The target was an integrating conjugative element protein of the PFL_4695 family, from Gammaproteobacteria.

Target sequence: MLPVNTPELIPGKVTSRSLQLPSIGALFLIGDDPDSRQWLSQHAARLAQLHAVGLVVNVSTIAGLQSLRTLAPDILLSPASGSELARRLQLQHYPVLITESTLTQQPSL

Its binding site combined strands, helices and loops in a largely hydrophobic surface with a few charged side chains. The binder was a nanobody, numbered here sequentially along its chain.

Starting sequence: QVQLVESGGGVVQPGRSLRLSCAASGFISSIILMGWYRQAPGKQRELVARILIDDDRKNYADSVKGRFTISRDNSKNTMYLQMNSLKPEDTAVYYCAARDFGSGDFLYYHWGQGTQVTVSS

The two are predicted to dock like this:
């Protein structure tokens, strides 16, 4: 289970764009890096409101995973490879929120 | 192939309890998330509760928080929904669902056939 590595994805900027992914629900990708931690903490309430499920796509230790879970205790976080999703969506970076209609690093309002 | 079979539905009076079961079989090693959804006549299917397979972390729809409890028995590959303090608004077909990561089709959900829960006086 751990470690989880997704070589296709690294932390970085993501330009928002439209999607057409019926039935996907709200899904987001993060790693165990400081930028992912800040993003998760900043957006936790919105992500919980959307009932979003988080994939932790690069994480090496149980302590790292538990630290992320402590930042957002109301959100389900699963360590899982993001390689298939990255290829399918031509995605290079996280953090990012994915919904039926939107791929965005700025989950808002 | 994954099979999900729900059981435990029925007709109960308001304020009573009911326990639903979902037995999972087949190629289940890649399932990461299971949950219960419900659909009342004329309404969209809605989330009730979800549970992560790895560590039993859970979340619930606001309408059922404090009344419903999701759980699982790892040794039996079975998920449960304990529904307490049932209300007429809980009347629906309840579906077991699972999200499979290992097939490469991460967006794919597996669904059971549903079990009817009716809460009426």

At the start, the binder's CDR2 gathered R50, L52 and N59 around target L76, while its D55 formed a salt bridge with target R69. CDR3 reached target I24, A80 and R88, and framework residue L47 rested on target H51. All structures and effects on binding described here were computational predictions, with none measured. Each trial was built on and compared with the best design so far, called the template.

Trial 1, K58Y/R99F, was predicted to leave the stability of the complex about the same. Binder K58 had only grazed target L76, and tyrosine found no steady partner. In CDR3, position 99 exchanged a hydrogen bond to the backbone of target I24 for packing against target L27 and V53. That may have been an even trade, though the two mutations were not separated. Neither was kept.

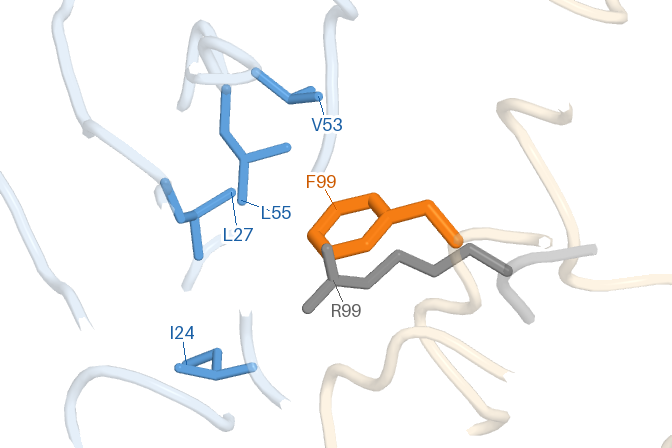
R99F near target I24, L27, V53 and L55, with the old side chain gray, the new one orange and target residues blue. Only one of the repeated predictions is pictured each time, with dashes for its possible hydrogen bonds; a bond that most other predictions lack is treated as absent in the text.

In trial 2, N59S made no appreciable difference to predicted stability, and the template stayed. Serine lay against target L76 as asparagine had, although binder R57 stopped packing against target R69. A smaller polar side chain seemed adequate at this CDR2 position.

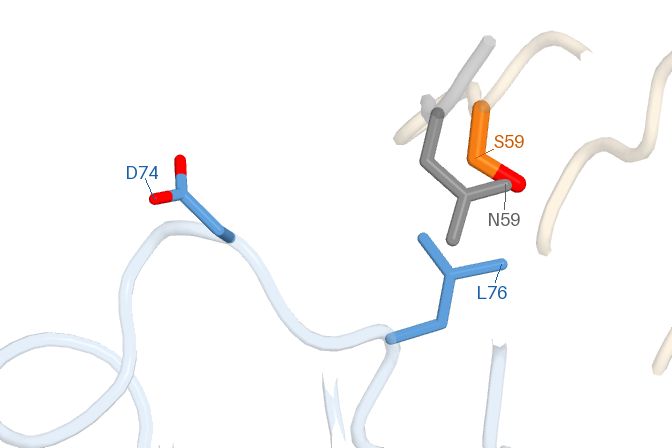
N59S beside target D74 and L76.

Trial 3 introduced K58T, which was predicted to stabilize the complex and entered the template. Both lysine and threonine merely brushed target L76, so the contacts did not explain the gain.

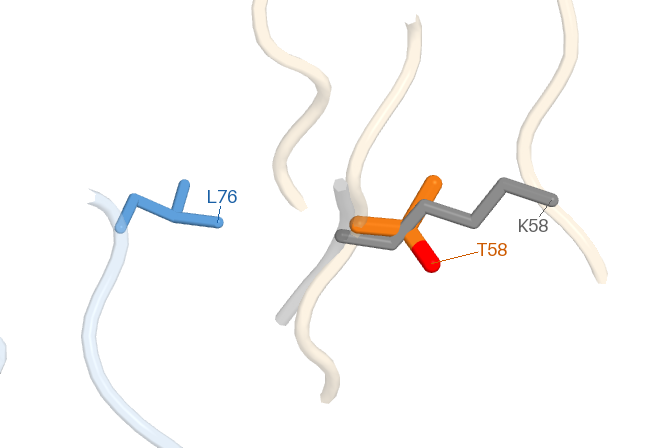
K58T beside target L76.

L52H/L107W, in trial 4, was predicted to destabilize the complex severely. In the template, binder L52 in CDR2 sat against target L76 and binder L107 in CDR3 against target I24, but the variant could not be placed with confidence. A more polar histidine or a much larger tryptophan could each have upset these aliphatic contacts. The pair was dropped.

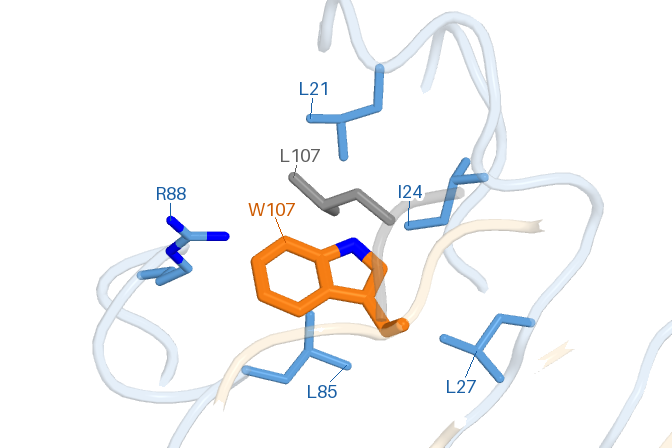
L107W among target L21, I24, L27, L85 and R88.

Trial 5 combined D55Y/Y109H and was set aside with a large predicted destabilization. Binder D55 had paired with target R69, whereas binder Y109 only skimmed target S23 and I24. Loss of the salt bridge was a plausible cause, but the variant had no reliable binding geometry and neither mutation was tested alone.

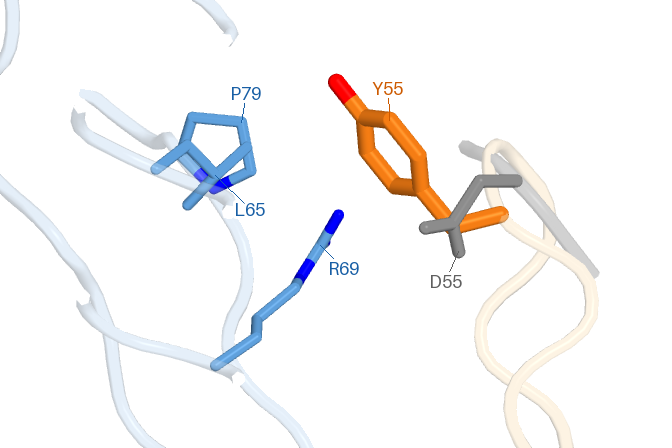
D55Y near target L65, R69 and P79.

For L52Y alone, in trial 6, the prediction was a far less stable complex. Leucine had packed against target L76, and with tyrosine the binder's placement became uncertain. One substitution at this position was thus enough for a large loss, perhaps because the ring did not fit the space that leucine occupied. Leucine stayed.

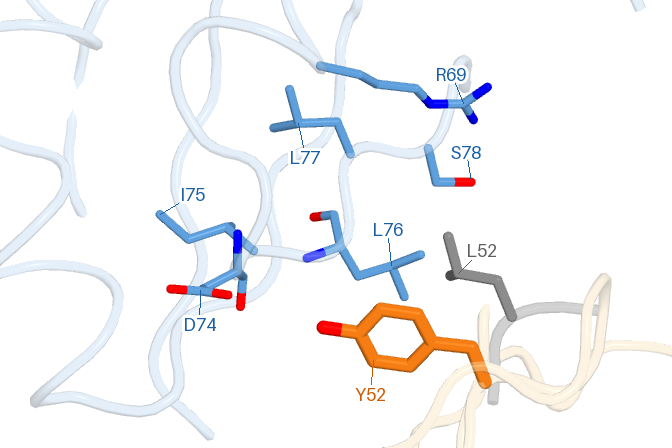
L52Y with target R69 and the stretch from D74 to S78.

Trial 7, L52F/R99L, was predicted to destabilize the complex sharply and was not kept. It replaced both the leucine on target L76 and the arginine that packed against target I24 and bonded to its backbone. No dependable arrangement emerged. The result fitted a poor tolerance for rings at binder position 52, even nonpolar ones, although R99L may have contributed.

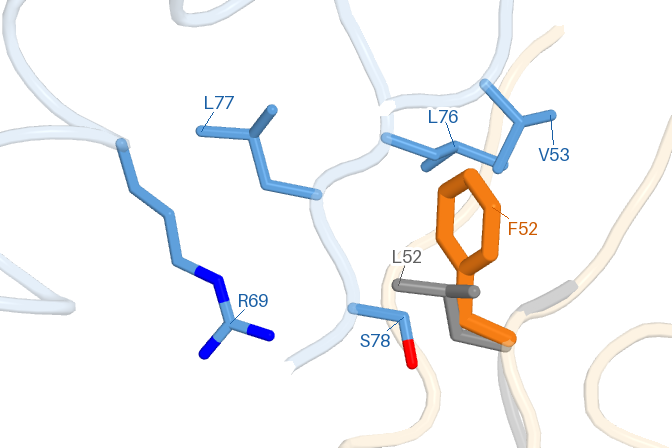
L52F, laid onto the earlier design's pose, near target V53, R69, L76, L77 and S78.

In trial 8, D54Y was predicted to stabilize the complex greatly, and the variant became the template. This CDR2 position gave up a salt bridge with target R69 and instead packed against target P79. Elsewhere, binder L52 gained contact with target S78, and binder R99 formed hydrogen bonds to the backbone of target G25 and A26. Aromatic rings pack well on proline, and the aspartate may have been dispensable because binder D55 still paired with target R69.

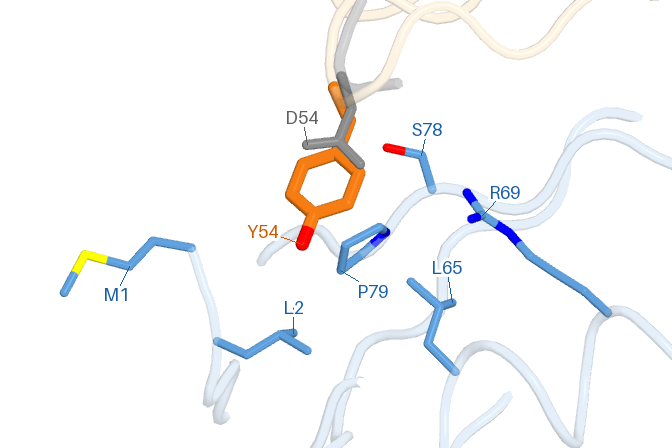
D54Y among target M1, L2, L65, R69, S78 and P79.

Trial 9 tested I32L/R50L, which was predicted to destabilize the complex and was discarded. Position 32 in CDR1 made only glancing contacts with either side chain. Leucine at binder position 50 still touched target L76 but lost arginine's packing and backbone hydrogen bond with target H51. Binder R99 also lost its hold on target G25, A26 and L27, although binder F101 picked up the last of these. The missing hydrogen bonds offered a likely explanation, without singling out either mutation.

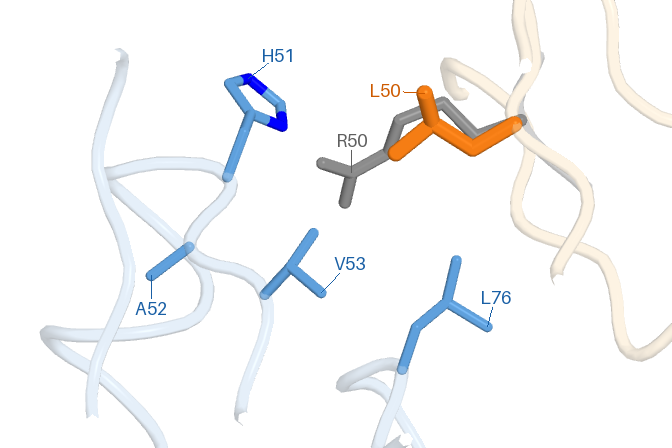
R50L near target H51, A52, V53 and L76.

With N59M, trial 10 gave a complex predicted to be less stable. In this template, binder N59 donated a hydrogen bond to the backbone of target D74, and methionine preserved only the packing against target L76. Since serine had been tolerated earlier, the position appeared to suit a small polar side chain better than a long nonpolar one. Asparagine was retained.

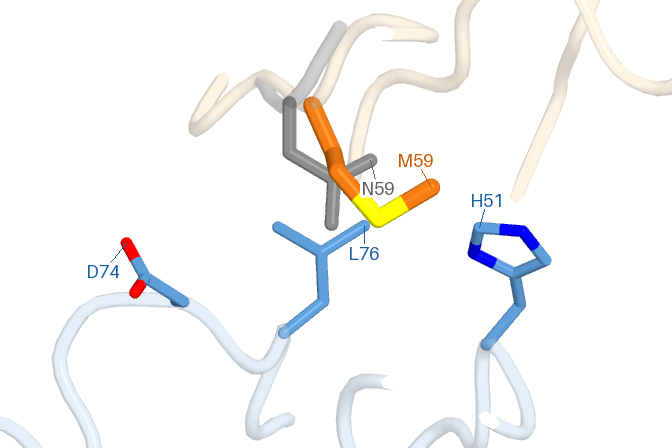
N59M near target H51, D74 and L76.

Trial 11, D55L/R99L, was predicted to destabilize the complex heavily and was rejected. The mutations removed the acid that paired with target R69 and the arginine that bonded to the backbone of target G25 and A26, and the binder could no longer be positioned reliably. As in trial 5, a large loss accompanied replacement of binder D55, suggesting that its charge mattered.

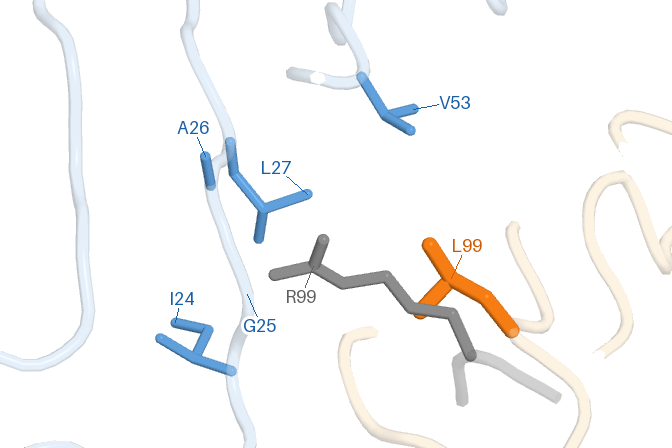
R99L near target I24, G25, A26, L27 and V53.

Y54F/R99L followed in trial 12 and was predicted to stabilize the complex, so both mutations were carried forward. Without its hydroxyl, the ring at binder position 54 reached target I62 and L65 as well as P79, a patch suited to a nonpolar side chain. Binder L99 gave up arginine's hydrogen bonds and scarcely met target L27, while binder F106 lost contact with target L85. Broader packing by the ring may have outweighed these losses, but neither mutation could be credited alone. The result did show that R99L could be tolerated, pointing toward its partners as the trouble in trials 7 and 11.

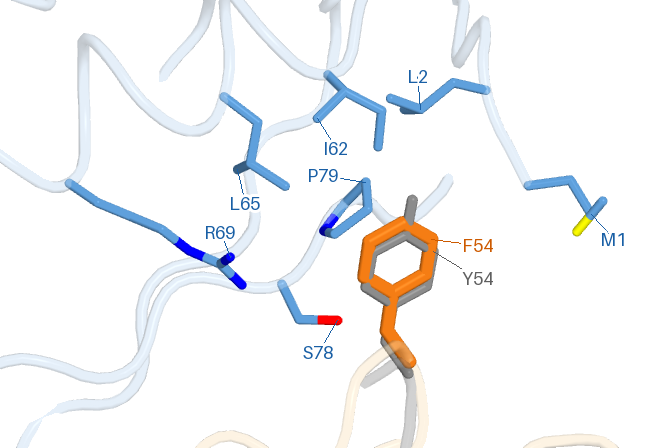
Y54F among target M1, L2, I62, L65, R69, S78 and P79.

Trial 13 changed CDR3 with L107P/Y108E, a pair predicted to stabilize the complex and adopted into the template. Proline kept leucine's contacts with target I24, L27 and L85, and glutamate lay against target S23 as tyrosine had. The new contacts arose nearby, where binder D105 formed a salt bridge with target R88 and binder F106 met target L89. Proline restricts the backbone and may have held the loop in a favorable shape, though its effect was not separated from the glutamate's.

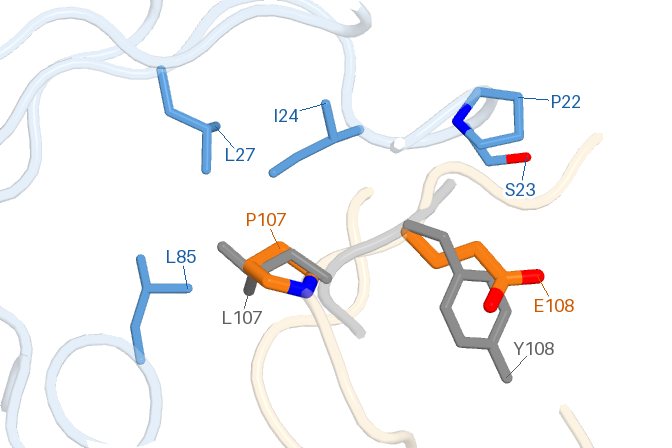
L107P/Y108E with target P22, S23, I24, L27 and L85.

In trial 14, F54Y/T58R was predicted neither to stabilize nor to destabilize the complex noticeably, and the template stood. Tyrosine retained target P79 but lost phenylalanine's contacts with target M1, I62 and L65, and binder F101 came away from target A80. Binder position 58 remained at the fringe of target L76. The level outcome despite thinner packing cautioned against assuming a strong preference for phenylalanine over tyrosine.

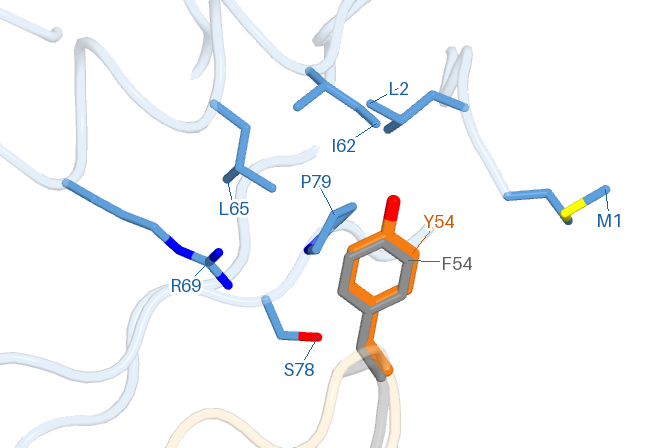
F54Y among target M1, L2, I62, L65, R69, S78 and P79.

Trial 15, L52A/E108Y, brought a large predicted destabilization and was not retained. Alanine made no lasting contact where binder L52 had covered target L76 and S78, and tyrosine at binder position 108 touched target S23 more lightly than glutamate had. New contacts from binder L33 to target L76 and binder F101 to target S81 did not make up the difference. Alanine was probably too small to fill leucine's place, although E108Y may have shared the cost.

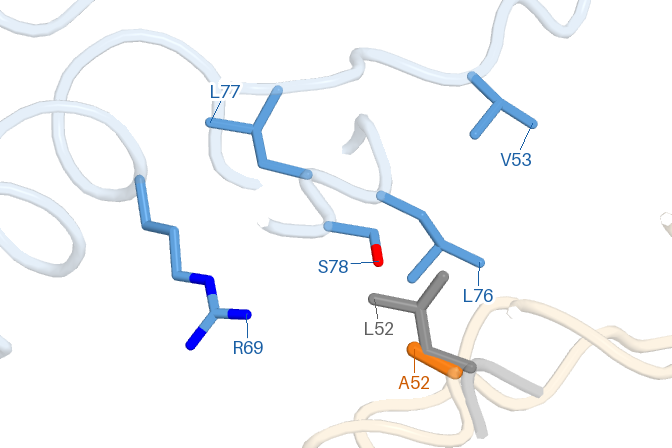
L52A near target V53, R69, L76, L77 and S78.

F106V/Y109P, in trial 16, was predicted to destabilize the complex and was dropped. Valine kept target L21 and reached P22, but lost the ring's contacts with target R88 and L89. Binder Y109 had formed a backbone-to-backbone hydrogen bond with target S23, which disappeared with proline, a residue lacking an amide hydrogen. Binder P107 and E108 also lost their packing against target I24 and S23, respectively, suggesting that this whole stretch of CDR3 had loosened.

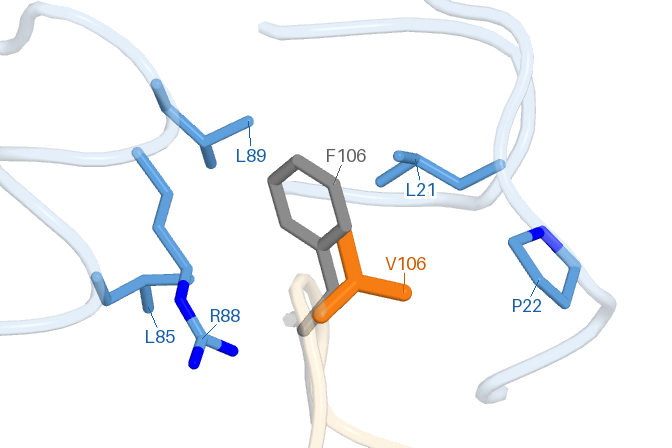
F106V near target L21, P22, L85, R88 and L89.

Trial 17 tested F106L, which left predicted stability essentially unchanged and did not replace the template. Leucine covered target L21, R88 and L89 just as phenylalanine had, and the backbone of binder G104 gained a hydrogen bond to target R88. Hydrophobic reach therefore seemed more important here than aromaticity.

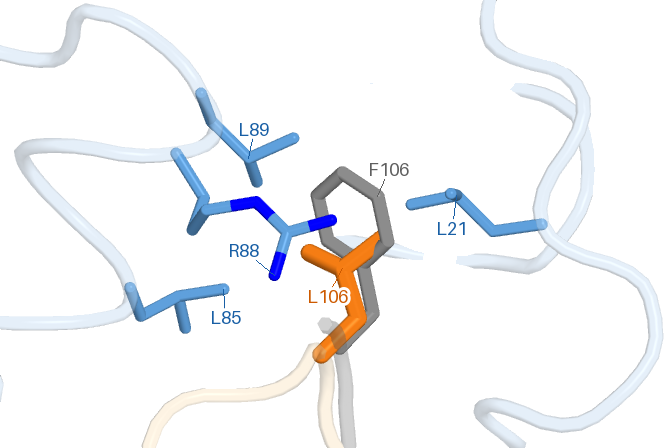
F106L near target L21, L85, R88 and L89.

The best design overall came from trial 13 and carried D54F/K58T/R99L/L107P/Y108E relative to the start. It was predicted to form a far more stable complex than the starting design, with a confidently modelled interface.

Final sequence: QVQLVESGGGVVQPGRSLRLSCAASGFISSIILMGWYRQAPGKQRELVARILIFDDRTNYADSVKGRFTISRDNSKNTMYLQMNSLKPEDTAVYYCAALDFGSGDFPEYHWGQGTQVTVSS

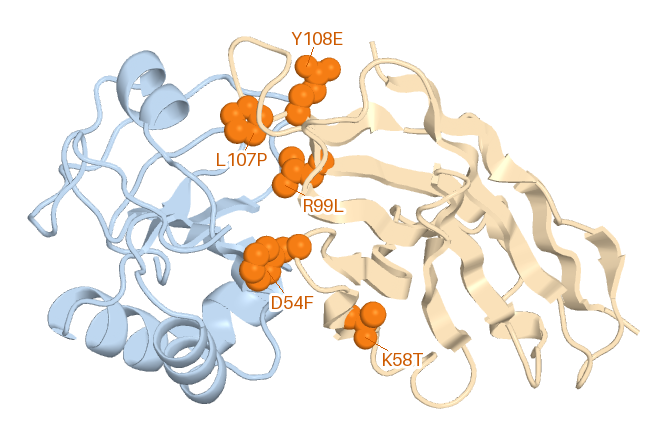
The whole final complex, with the target pale blue, the binder pale orange and side chains that differ from the start shown as orange spheres.

The predictions favored a binder whose CDR2 combined well-fitted hydrophobic side chains with a few polar anchors. That meant leucine at binder position 52 against target L76 and S78, and phenylalanine or tyrosine at 54 against target P79. Around them, the favored residues were aspartate at 55 to pair with target R69, arginine at 50 to reach the backbone of target H51, and a small polar residue at 59 near target D74. Support for binder positions 50 and 55 came only from paired mutations, and threonine at 58 helped for no evident structural reason.

In CDR3, the predictions favored phenylalanine or leucine at 106 against target L21, R88 and L89, and the P107/E108 pair along target S23, I24, L27 and L85. The best design also kept a backbone hydrogen bond from binder Y109 to target S23, and did not need arginine at 99. Binder F101 on target L55, A80 and L85 and binder D105 on target R88 added to the interface but were never varied. The changes to avoid were tyrosine at binder position 52 and methionine at 59 and, on the less direct evidence of paired mutations, other rings or alanine at 52, loss of the charged side chain at 50 or 55, and valine at 106 together with proline at 109.